# Editing a minibinder against a Microbulbifer Tox-PL domain-containing protein

Target, the Tox-PL domain-containing protein (possibly one domain of it): MSTYLVRAEWAIDHVKNTVRIKAGNRAEGINRRQDERVGTNDWITRGRKFARQQFAQRNLQPGLGEADIRAQVAAFSKCGNCTEQSALAFEYLRGRGERGLAWMGLPDQDHMFVVMGLHTQPRDNAFFSIGGGTPQGWGPNAVVCDPWYHEWFLVRDDWNRKIRHILNESGGALLPDGTWCKIQCRAYV

Starting binder, 87 residues: GISDNRANTIADDLAEAVHSGNMERFRDFRRRKTEEEVRAAVEFIVREDGKEEAEKLLKAMKKLLDKNNPSEADRKLFRLAKKVVRQ

In silico complex, binder last:
């Protein structure tokens, strides 16, 4: 039986190597040409416009419907930032039958990722503090799957260190210890 | 100013909160965003999505507020959005 860490790695591999998604907001040297970055951002903008139209027109389940639409658009366009890449990973894992699976957002840091191995649905609009330990209620087996940052890790072992690095890279600002960060559970299965 | 990428992100957050009917998330958005950010997001929706889609957003926002005992701060955000859409 594969572990949550192994399955998180499979989801990231799917996003990066099967879909081969390009980010418009990642500073890695993979997409180095100016015209490639402009084109990637154009496709992300078009995809988000389509998603907003679908939100307005469909009677979809909140959260799960959003993840489904964003994953489909990203798979078609092969362009996406943290929102699209995490939606792809979430839908990949969901499609394999994963449960205890959440699509999580940090709205003040403009970042999204997947959490696996949850015992119960995380509280929406909860908080954690930088340097303050693991998020309450996630349980001992929770694994972060972050395709945008290209990391997967066991929360009980690595949360304080890795979440600080993820947020510094995604937001570009160092958050001091004790900073409260809002976290949203946008979808759960 | 607010970049197009940033405005798009803010627009997504607003549209999701409003069209999902989630008043808690709408109020969280209102508390976190400045008037400049809200204006940029709504202008982005008008420009990129079109006036028809922006009017749908206003209708959904009014429905959300009417259902949920809106505060003056909630109504102020609606008035700002309405002003931007209908200018």
């Amino acid at each position: 039986m594969s572990t949550y860490l192994v399955r998180a790695e499979w989801a990231i591999d799917h996003v990066k190597n099967t879909v081969r998604i390009k980010a418009g907001n990642r500073a890695e040297g993979i997409n180095r040409r100016q015209d490639e970055r402009v084109g990637t951002n154009d496709w992300i903008t078009r995809g988000r416009k389509f998603a907003r139209q679908q939100f307005a027109q469909r009677n979809l389940q909140p959260g799960l419907g959003e993840a489904d639409i964003r994953a489909q658009v990203a798979a078609f366009s092969k362009c996406g930032n943290c929102t699209e890449q995490s939606a792809l990973a979430f839908e990949y894992l969901r499609g394999r039958g994963e449960r205890g699976l959440a699509w999580m957002g940090l709205p003040d840091q403009d970042h999204m990722f997947v959490v696996m191995g949850l015992h119960t649905q995380p509280r929406d609009n909860a908080f954690f503090s930088i340097g303050g330990g693991t998020p309450q209620g996630w349980g001992p087996n929770a694994v972060v799957c972050d395709p945008w940052y290209h990391e997967w890790f066991l929360v009980r072992d690595d949360w304080n260190r890795k979440i600080r690095h993820i947020l510094n890279e995604s937001g570009g600002a160092l958050l001091p210890d004790g900073t409260w960060c809002k976290i949203q559970c946008r979808a759960y299965v | 100013g607010i970049s197009d990428n940033r405005a798009n992100t803010i627009a997504d957050d607003l549209a999701e909160a409003v069209h999902s009917g989630n008043m808690e998330r709408f109020r969280d958005f209102r508390r976190r965003k400045t008037e400049e950010e809200v204006r940029a997001a709504v202008e982005f929706i008008v420009r990129e999505d079109g006036k028809e889609e922006a009017e749908k957003l206003l209708k959904a926002m009014k429905k959300l507020l009417d259902k949920n005992n809106p505060s003056e701060a909630d109504r102020k955000l609606f008035r700002l959005a309405k002003k931007v859409v209908r200018q």

The site includes a basic group of target residues (R48, K49, R52, R70), a nonpolar patch (F55, A56, P62) and several carboxylates (E66, D108, D110, D124). Binder helix 1 runs past the arginines and the nonpolar patch, helix 2 reaches target P107, D124 and K182, and helices 3 and 4 meet target K49, R52 and Q53. All structures here are predicted, and all outcomes are computed from them rather than measured. Edits always refer to binder positions, and each mutant is built on and compared with the running best.

1. D12S+E16I+R25K has a negative predicted effect, so the start remains the running best. Binder D12 forms salt bridges with target R48, R52 and R70, whereas serine only hydrogen-bonds to R52. Binder I16 settles against target F55, P62 and E66, while K25 gives up a bridge to target D124. The lost charge pairs may outweigh the new packing.

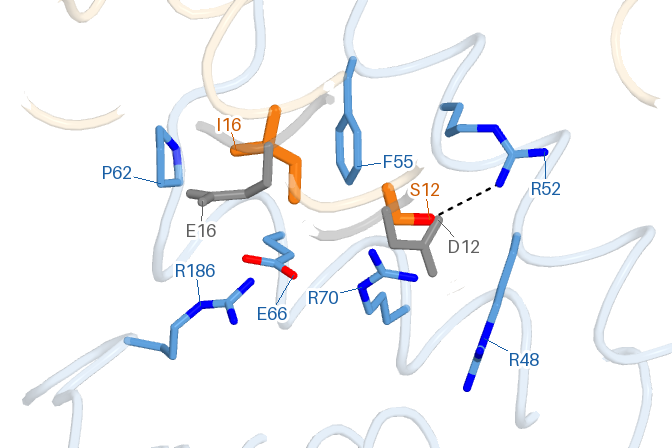
E16I and D12S near target R48, R52, F55 and R70, with old side chains gray, new ones orange and target residues blue. These views use one predicted model apiece and draw its polar contacts as dashes; the description keeps to bonds found in a majority of the models.

2. A15V+E24Y+D49Q is far less likely to bind, by the model, and is dropped. No reliable complex emerges. Binder A15 and D49 both meet target R52 in the running best, so a bulkier valine and a neutral amide could each disturb that arginine's surroundings.

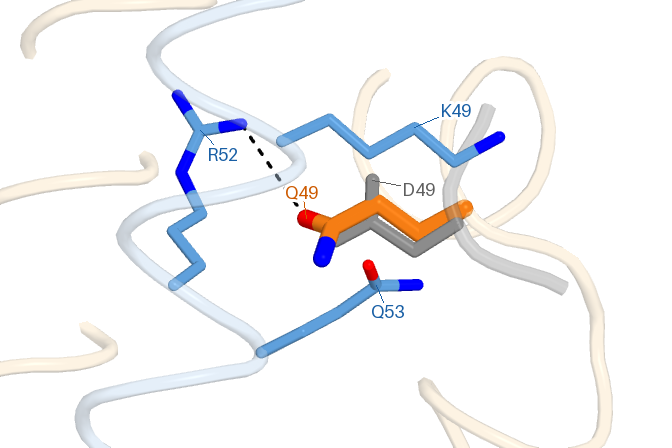
D49Q beside target K49, R52 and Q53.

3. R32H+E53D+K56S leaves the prediction about level and is not kept. Binder residue 32 trades target P107 and D108 for a hydrogen bond and packing with target K182, and binder D53 hydrogen-bonds to target Q53. Binder residue 56 stays peripheral. Gains and losses may cancel.

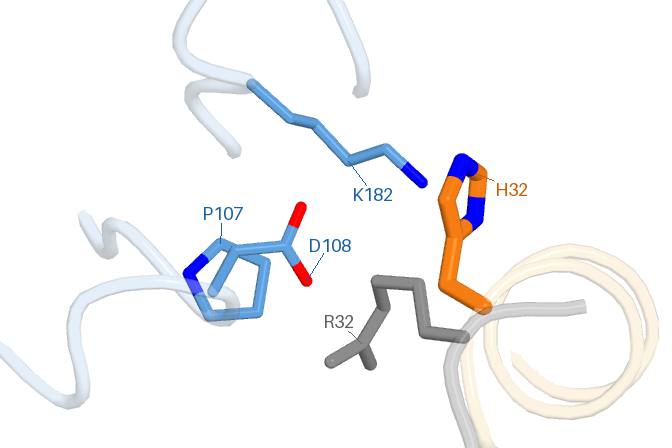
R32H with target P107, D108 and K182.

4. H19F is roughly neutral in the model and is not adopted. Either ring lies against target F55 and A56, which suggests that this patch accepts a flat side chain of varying polarity.

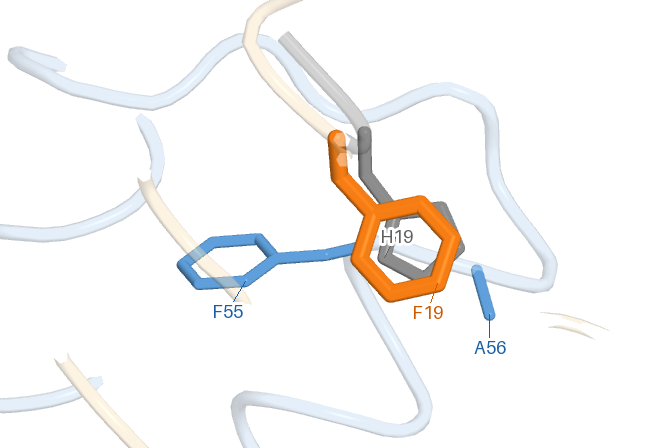
H19F beside target F55 and A56.

5. For H19F+E48V the predicted effect is positive, and this becomes the running best. Since H19F alone is neutral, the gain points to E48V, at least alongside F19. Binder residue 48 hydrogen-bonds through its backbone to target K49 both before and after, so the contacts do not explain the improvement.

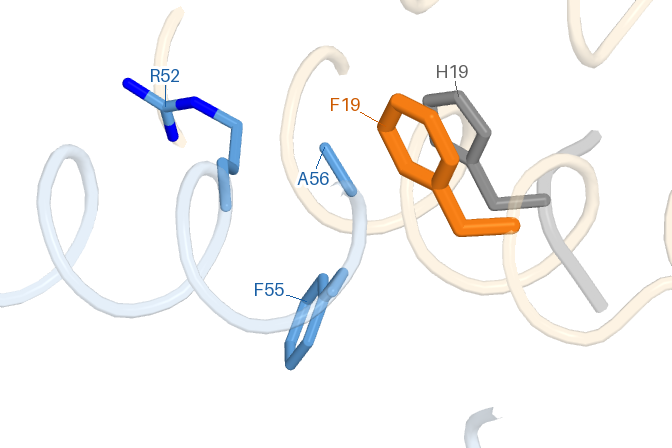
H19F with target R52, F55 and A56.

6. T9N+R31E+K33R is more likely to bind, by the model, and all three edits carry forward. Binder K33 only grazes target P107, but R33 forms a salt bridge with target D110, as does the unedited binder R6. Binder N9 keeps the hydrogen bond to target R48, and E31 has no lasting partner. Pairing with D110 plausibly helps, though no edit is isolated.

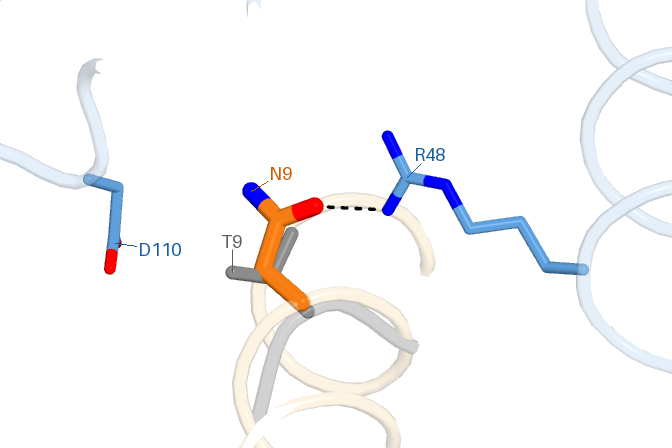
T9N near target R48 and D110.

7. R6L+A11P has a strongly negative predicted effect and is discarded. Leucine cannot keep the bridge to target D110, and proline, lacking a backbone NH, probably distorts helix 1. The binder shifts, and its N8 loses hold of target R48 and R52.

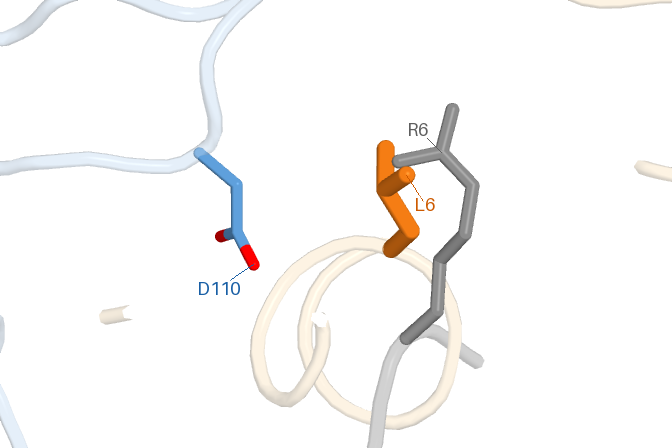
R6L beside target D110.

8. By the model, N8S+R25L is much less likely to bind, and it is set aside. Its placement is too uncertain to read. Serine may be too short to reproduce binder N8's hydrogen bond to target R52, and leucine cannot replace binder R25's charge pairing with target D124.

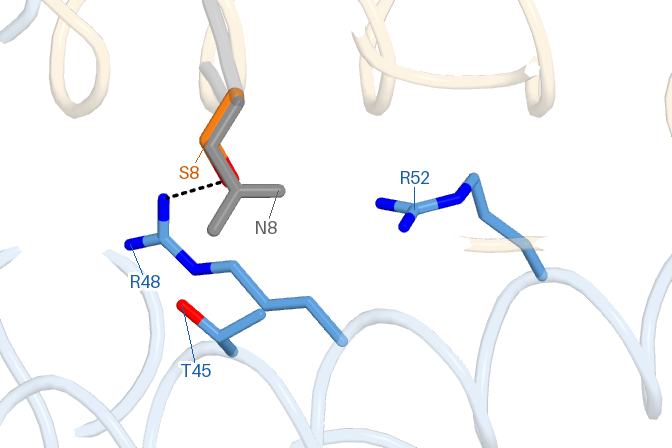
N8S near target T45, R48 and R52.

9. For N8S+A15E the predicted effect is strongly negative, and neither edit is kept. Again there is no dependable pose. Binder A15 rests against target R52, where glutamate may lack room despite its complementary charge. N8S is shared with the previous mutant but is not tested alone.

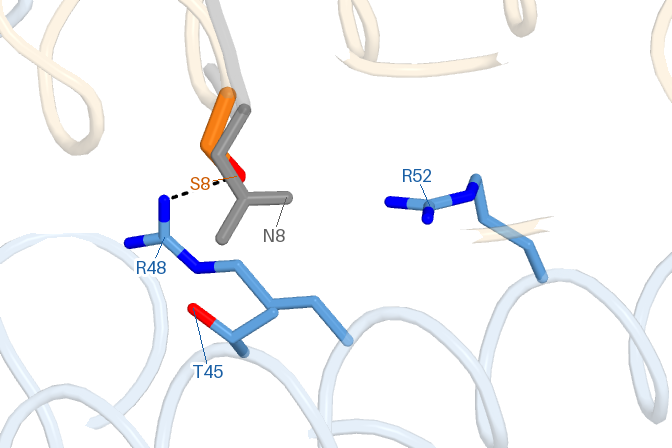
N8S with target T45, R48 and R52.

10. D28E+R32E is far less likely to bind, by the model, and is dropped. Binder residue 28 leaves target K182 and Q184 for target N125, while binder E32 takes over the K182 bridge. Binder R33 also loses target D110. The replacement bridge apparently cannot make up for the disrupted network.

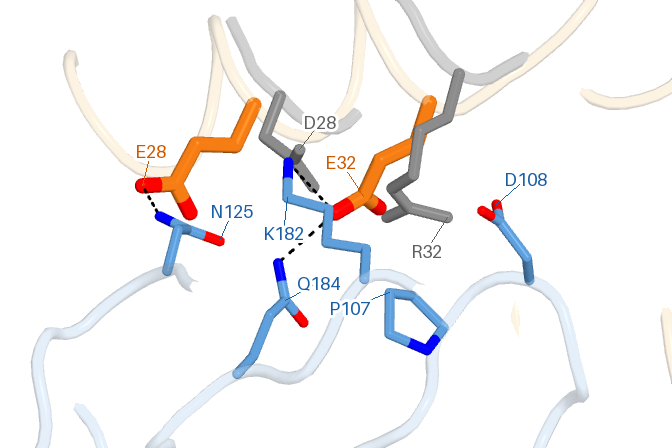
R32E and D28E among target P107, N125, K182 and Q184.

11. R6Y+D12E+N22W has a large negative predicted effect and is rejected. The model finds no convincing placement. Tyrosine removes the charge that pairs with target D110, and glutamate at binder position 12 may reach too far to fit among target R48, R52 and R70. Binder N22 has no regular contact to lose.

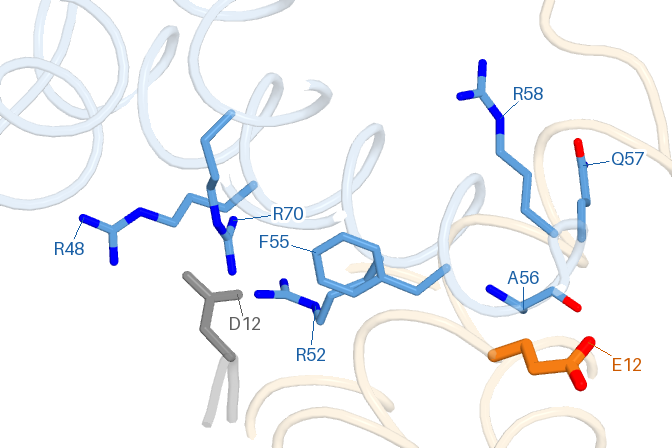
D12E, laid onto the earlier design's pose, near target R48, R52 and R70.

12. F19H+T34S makes little predicted difference, and the running best stands. Histidine covers target F55 and A56 as phenylalanine does, consistent with mutant 4. Binder loop residue 34 has no persistent target partner in either form.

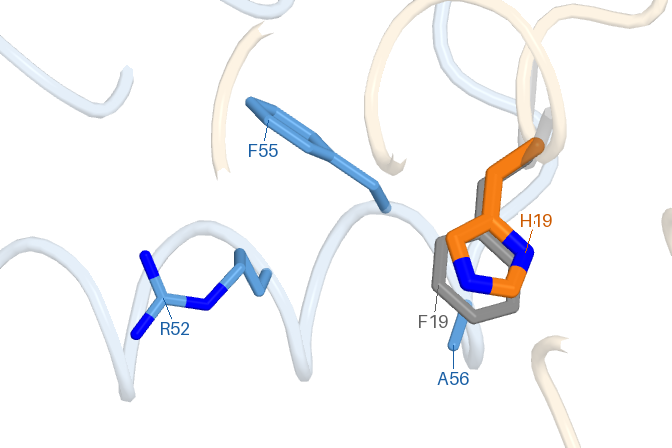
F19H with target R52, F55 and A56.

13. The predicted effect of D13T+R32K is negative, so it is not kept. Threonine removes binder D13's salt bridge to target R186, and binder residue 32 moves from target P107 to D108. The bridge from binder R6 to target D110 also disappears. These losses probably cost more than is gained by easing nearby like-charge contacts.

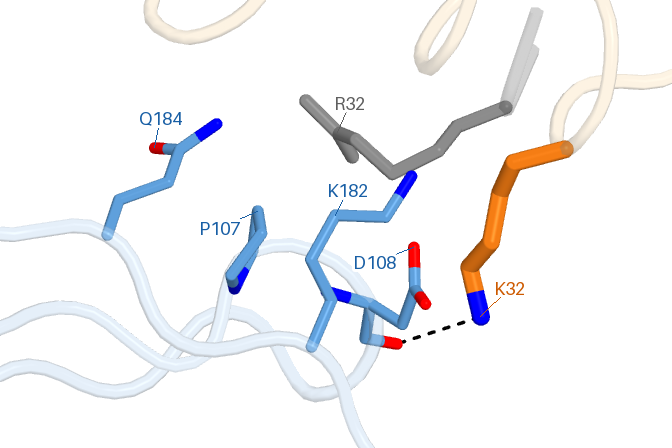
R32K near target P107, D108, K182 and Q184.

14. E16P+R33F+F44Y is less likely to bind, by the model, and is discarded. Binder P16 touches target F55 and E66 but may strain helix 1. Target D110 loses its bridges from binder positions 33 and 6, another plausible cost. Binder residue 44 stays at the fringe.

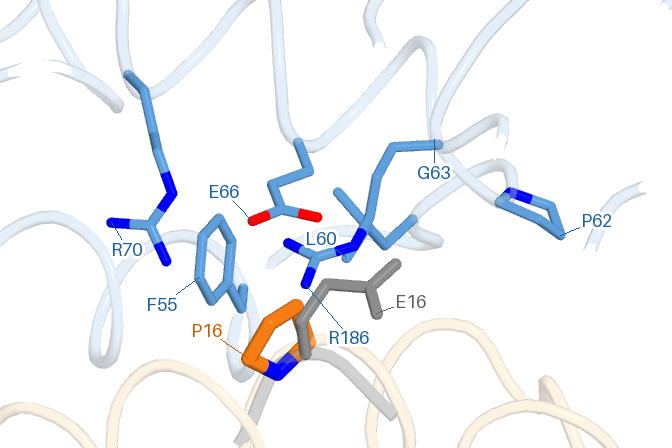
E16P among target F55, P62, E66 and R70.

15. With F19Y the prediction is essentially unchanged, and F19 stays. Tyrosine lies on the same target F55 and A56, and its hydroxyl brings no evident benefit.

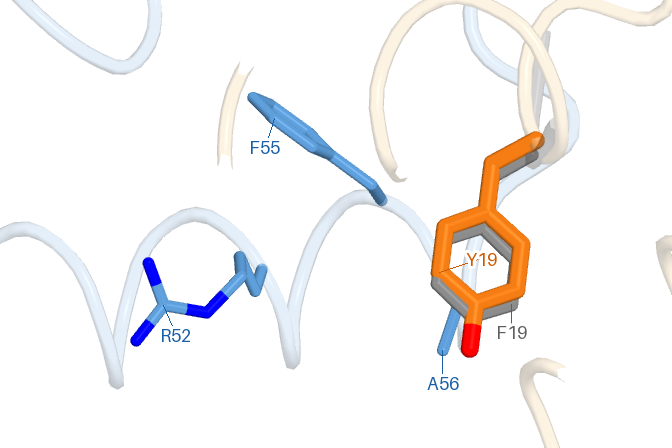
F19Y beside target R52, F55 and A56.

16. N9T+V48M has a strongly negative predicted effect and is dropped. The edited positions keep their hydrogen bonds to target R48 and K49, respectively, while binder D49 and E53 lose packing against target K49 and Q53. Methionine may nudge helices 3 and 4, but these small changes hardly explain so large a decline.

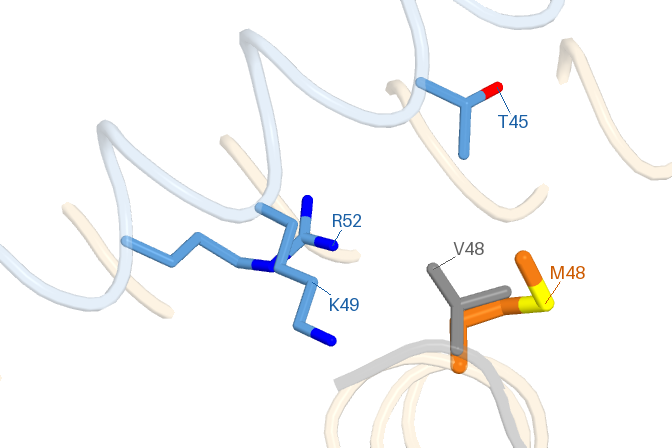
V48M near target T45, K49 and R52.

17. E16R is more likely to bind, by the model, and becomes the running best. Glutamate puts a negative charge beside target E66, whereas arginine forms a salt bridge with it and also lies against target R186. Turning repulsion into attraction likely explains the gain, despite the positive charges of target R70 and R186 nearby.

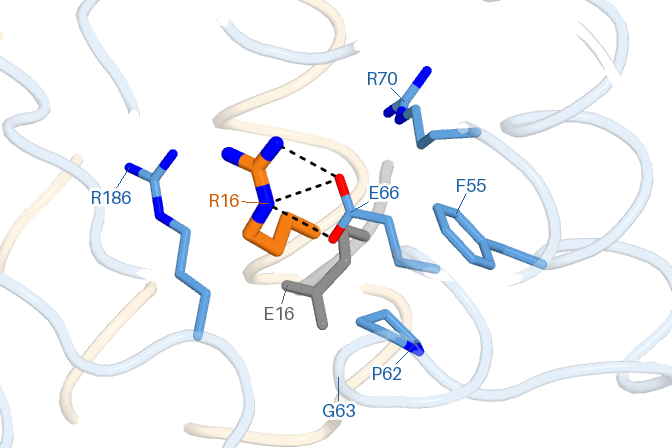
E16R among target E66, R70 and R186.

18. For N5H+A15G+R16K the predicted effect is strongly negative, and the running best holds. Binder H5 gains contact with target N25, but G15 largely loses target R52, and binder K16 makes no bridge to target E66 while staying near R70 and R186. Binder N8 also releases target R48 and R52. Glycine may loosen helix 1, though the edits' shares cannot be separated.

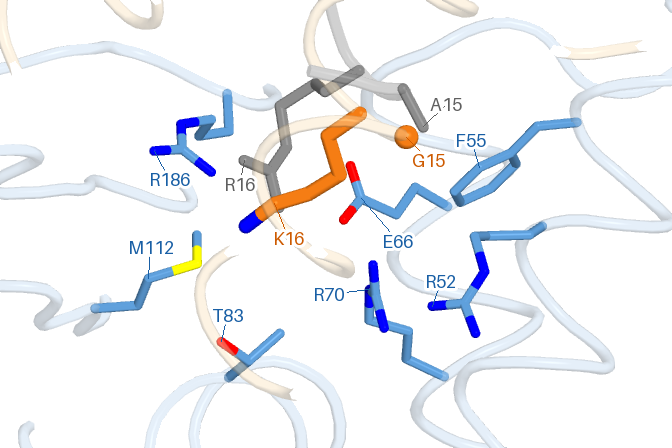
R16K and A15G near target R52, E66, R70 and R186.

The best design overall is mutant 17, which carries T9N+E16R+H19F+R31E+K33R+E48V. Its interface is confidently predicted, and by the model it is far more likely to bind than the start.

Final sequence: GISDNRANNIADDLARAVFSGNMERFRDFRERRTEEEVRAAVEFIVRVDGKEEAEKLLKAMKKLLDKNNPSEADRKLFRLAKKVVRQ

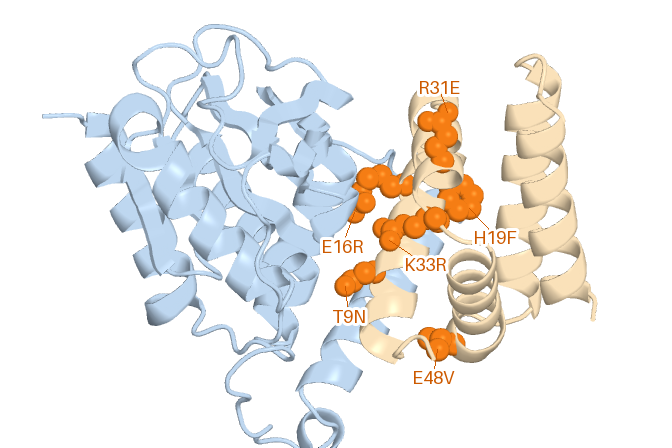
The final complex, with the target pale blue, the binder pale orange and side chains that differ from the start as orange spheres.

The predictions favor an intact helix 1 whose charges match the target locally. Binder D12 supplies a short carboxylate to target R48, R52 and R70, supported by amides at binder positions 8 and 9 and a small alanine at 15. Binder D13 pairs with target R186, and binder R16 with target E66, the latter being the clearest single-edit gain. Binder position 19 takes histidine, phenylalanine or tyrosine about equally well against target F55 and A56.

Around this center, the favored design sets binder R6 and R33 against target D110, binder R25 against target D124, and binder D28 and D49 against target K182 and R52, respectively. Valine is preferred to glutamate at binder position 48, for unclear reasons. Judging from combined edits, the predictions disfavor proline or glycine in helix 1, larger residues at binder positions 12 and 15, serine at 8, and removal of the charged partners of target D110 and the arginine cluster.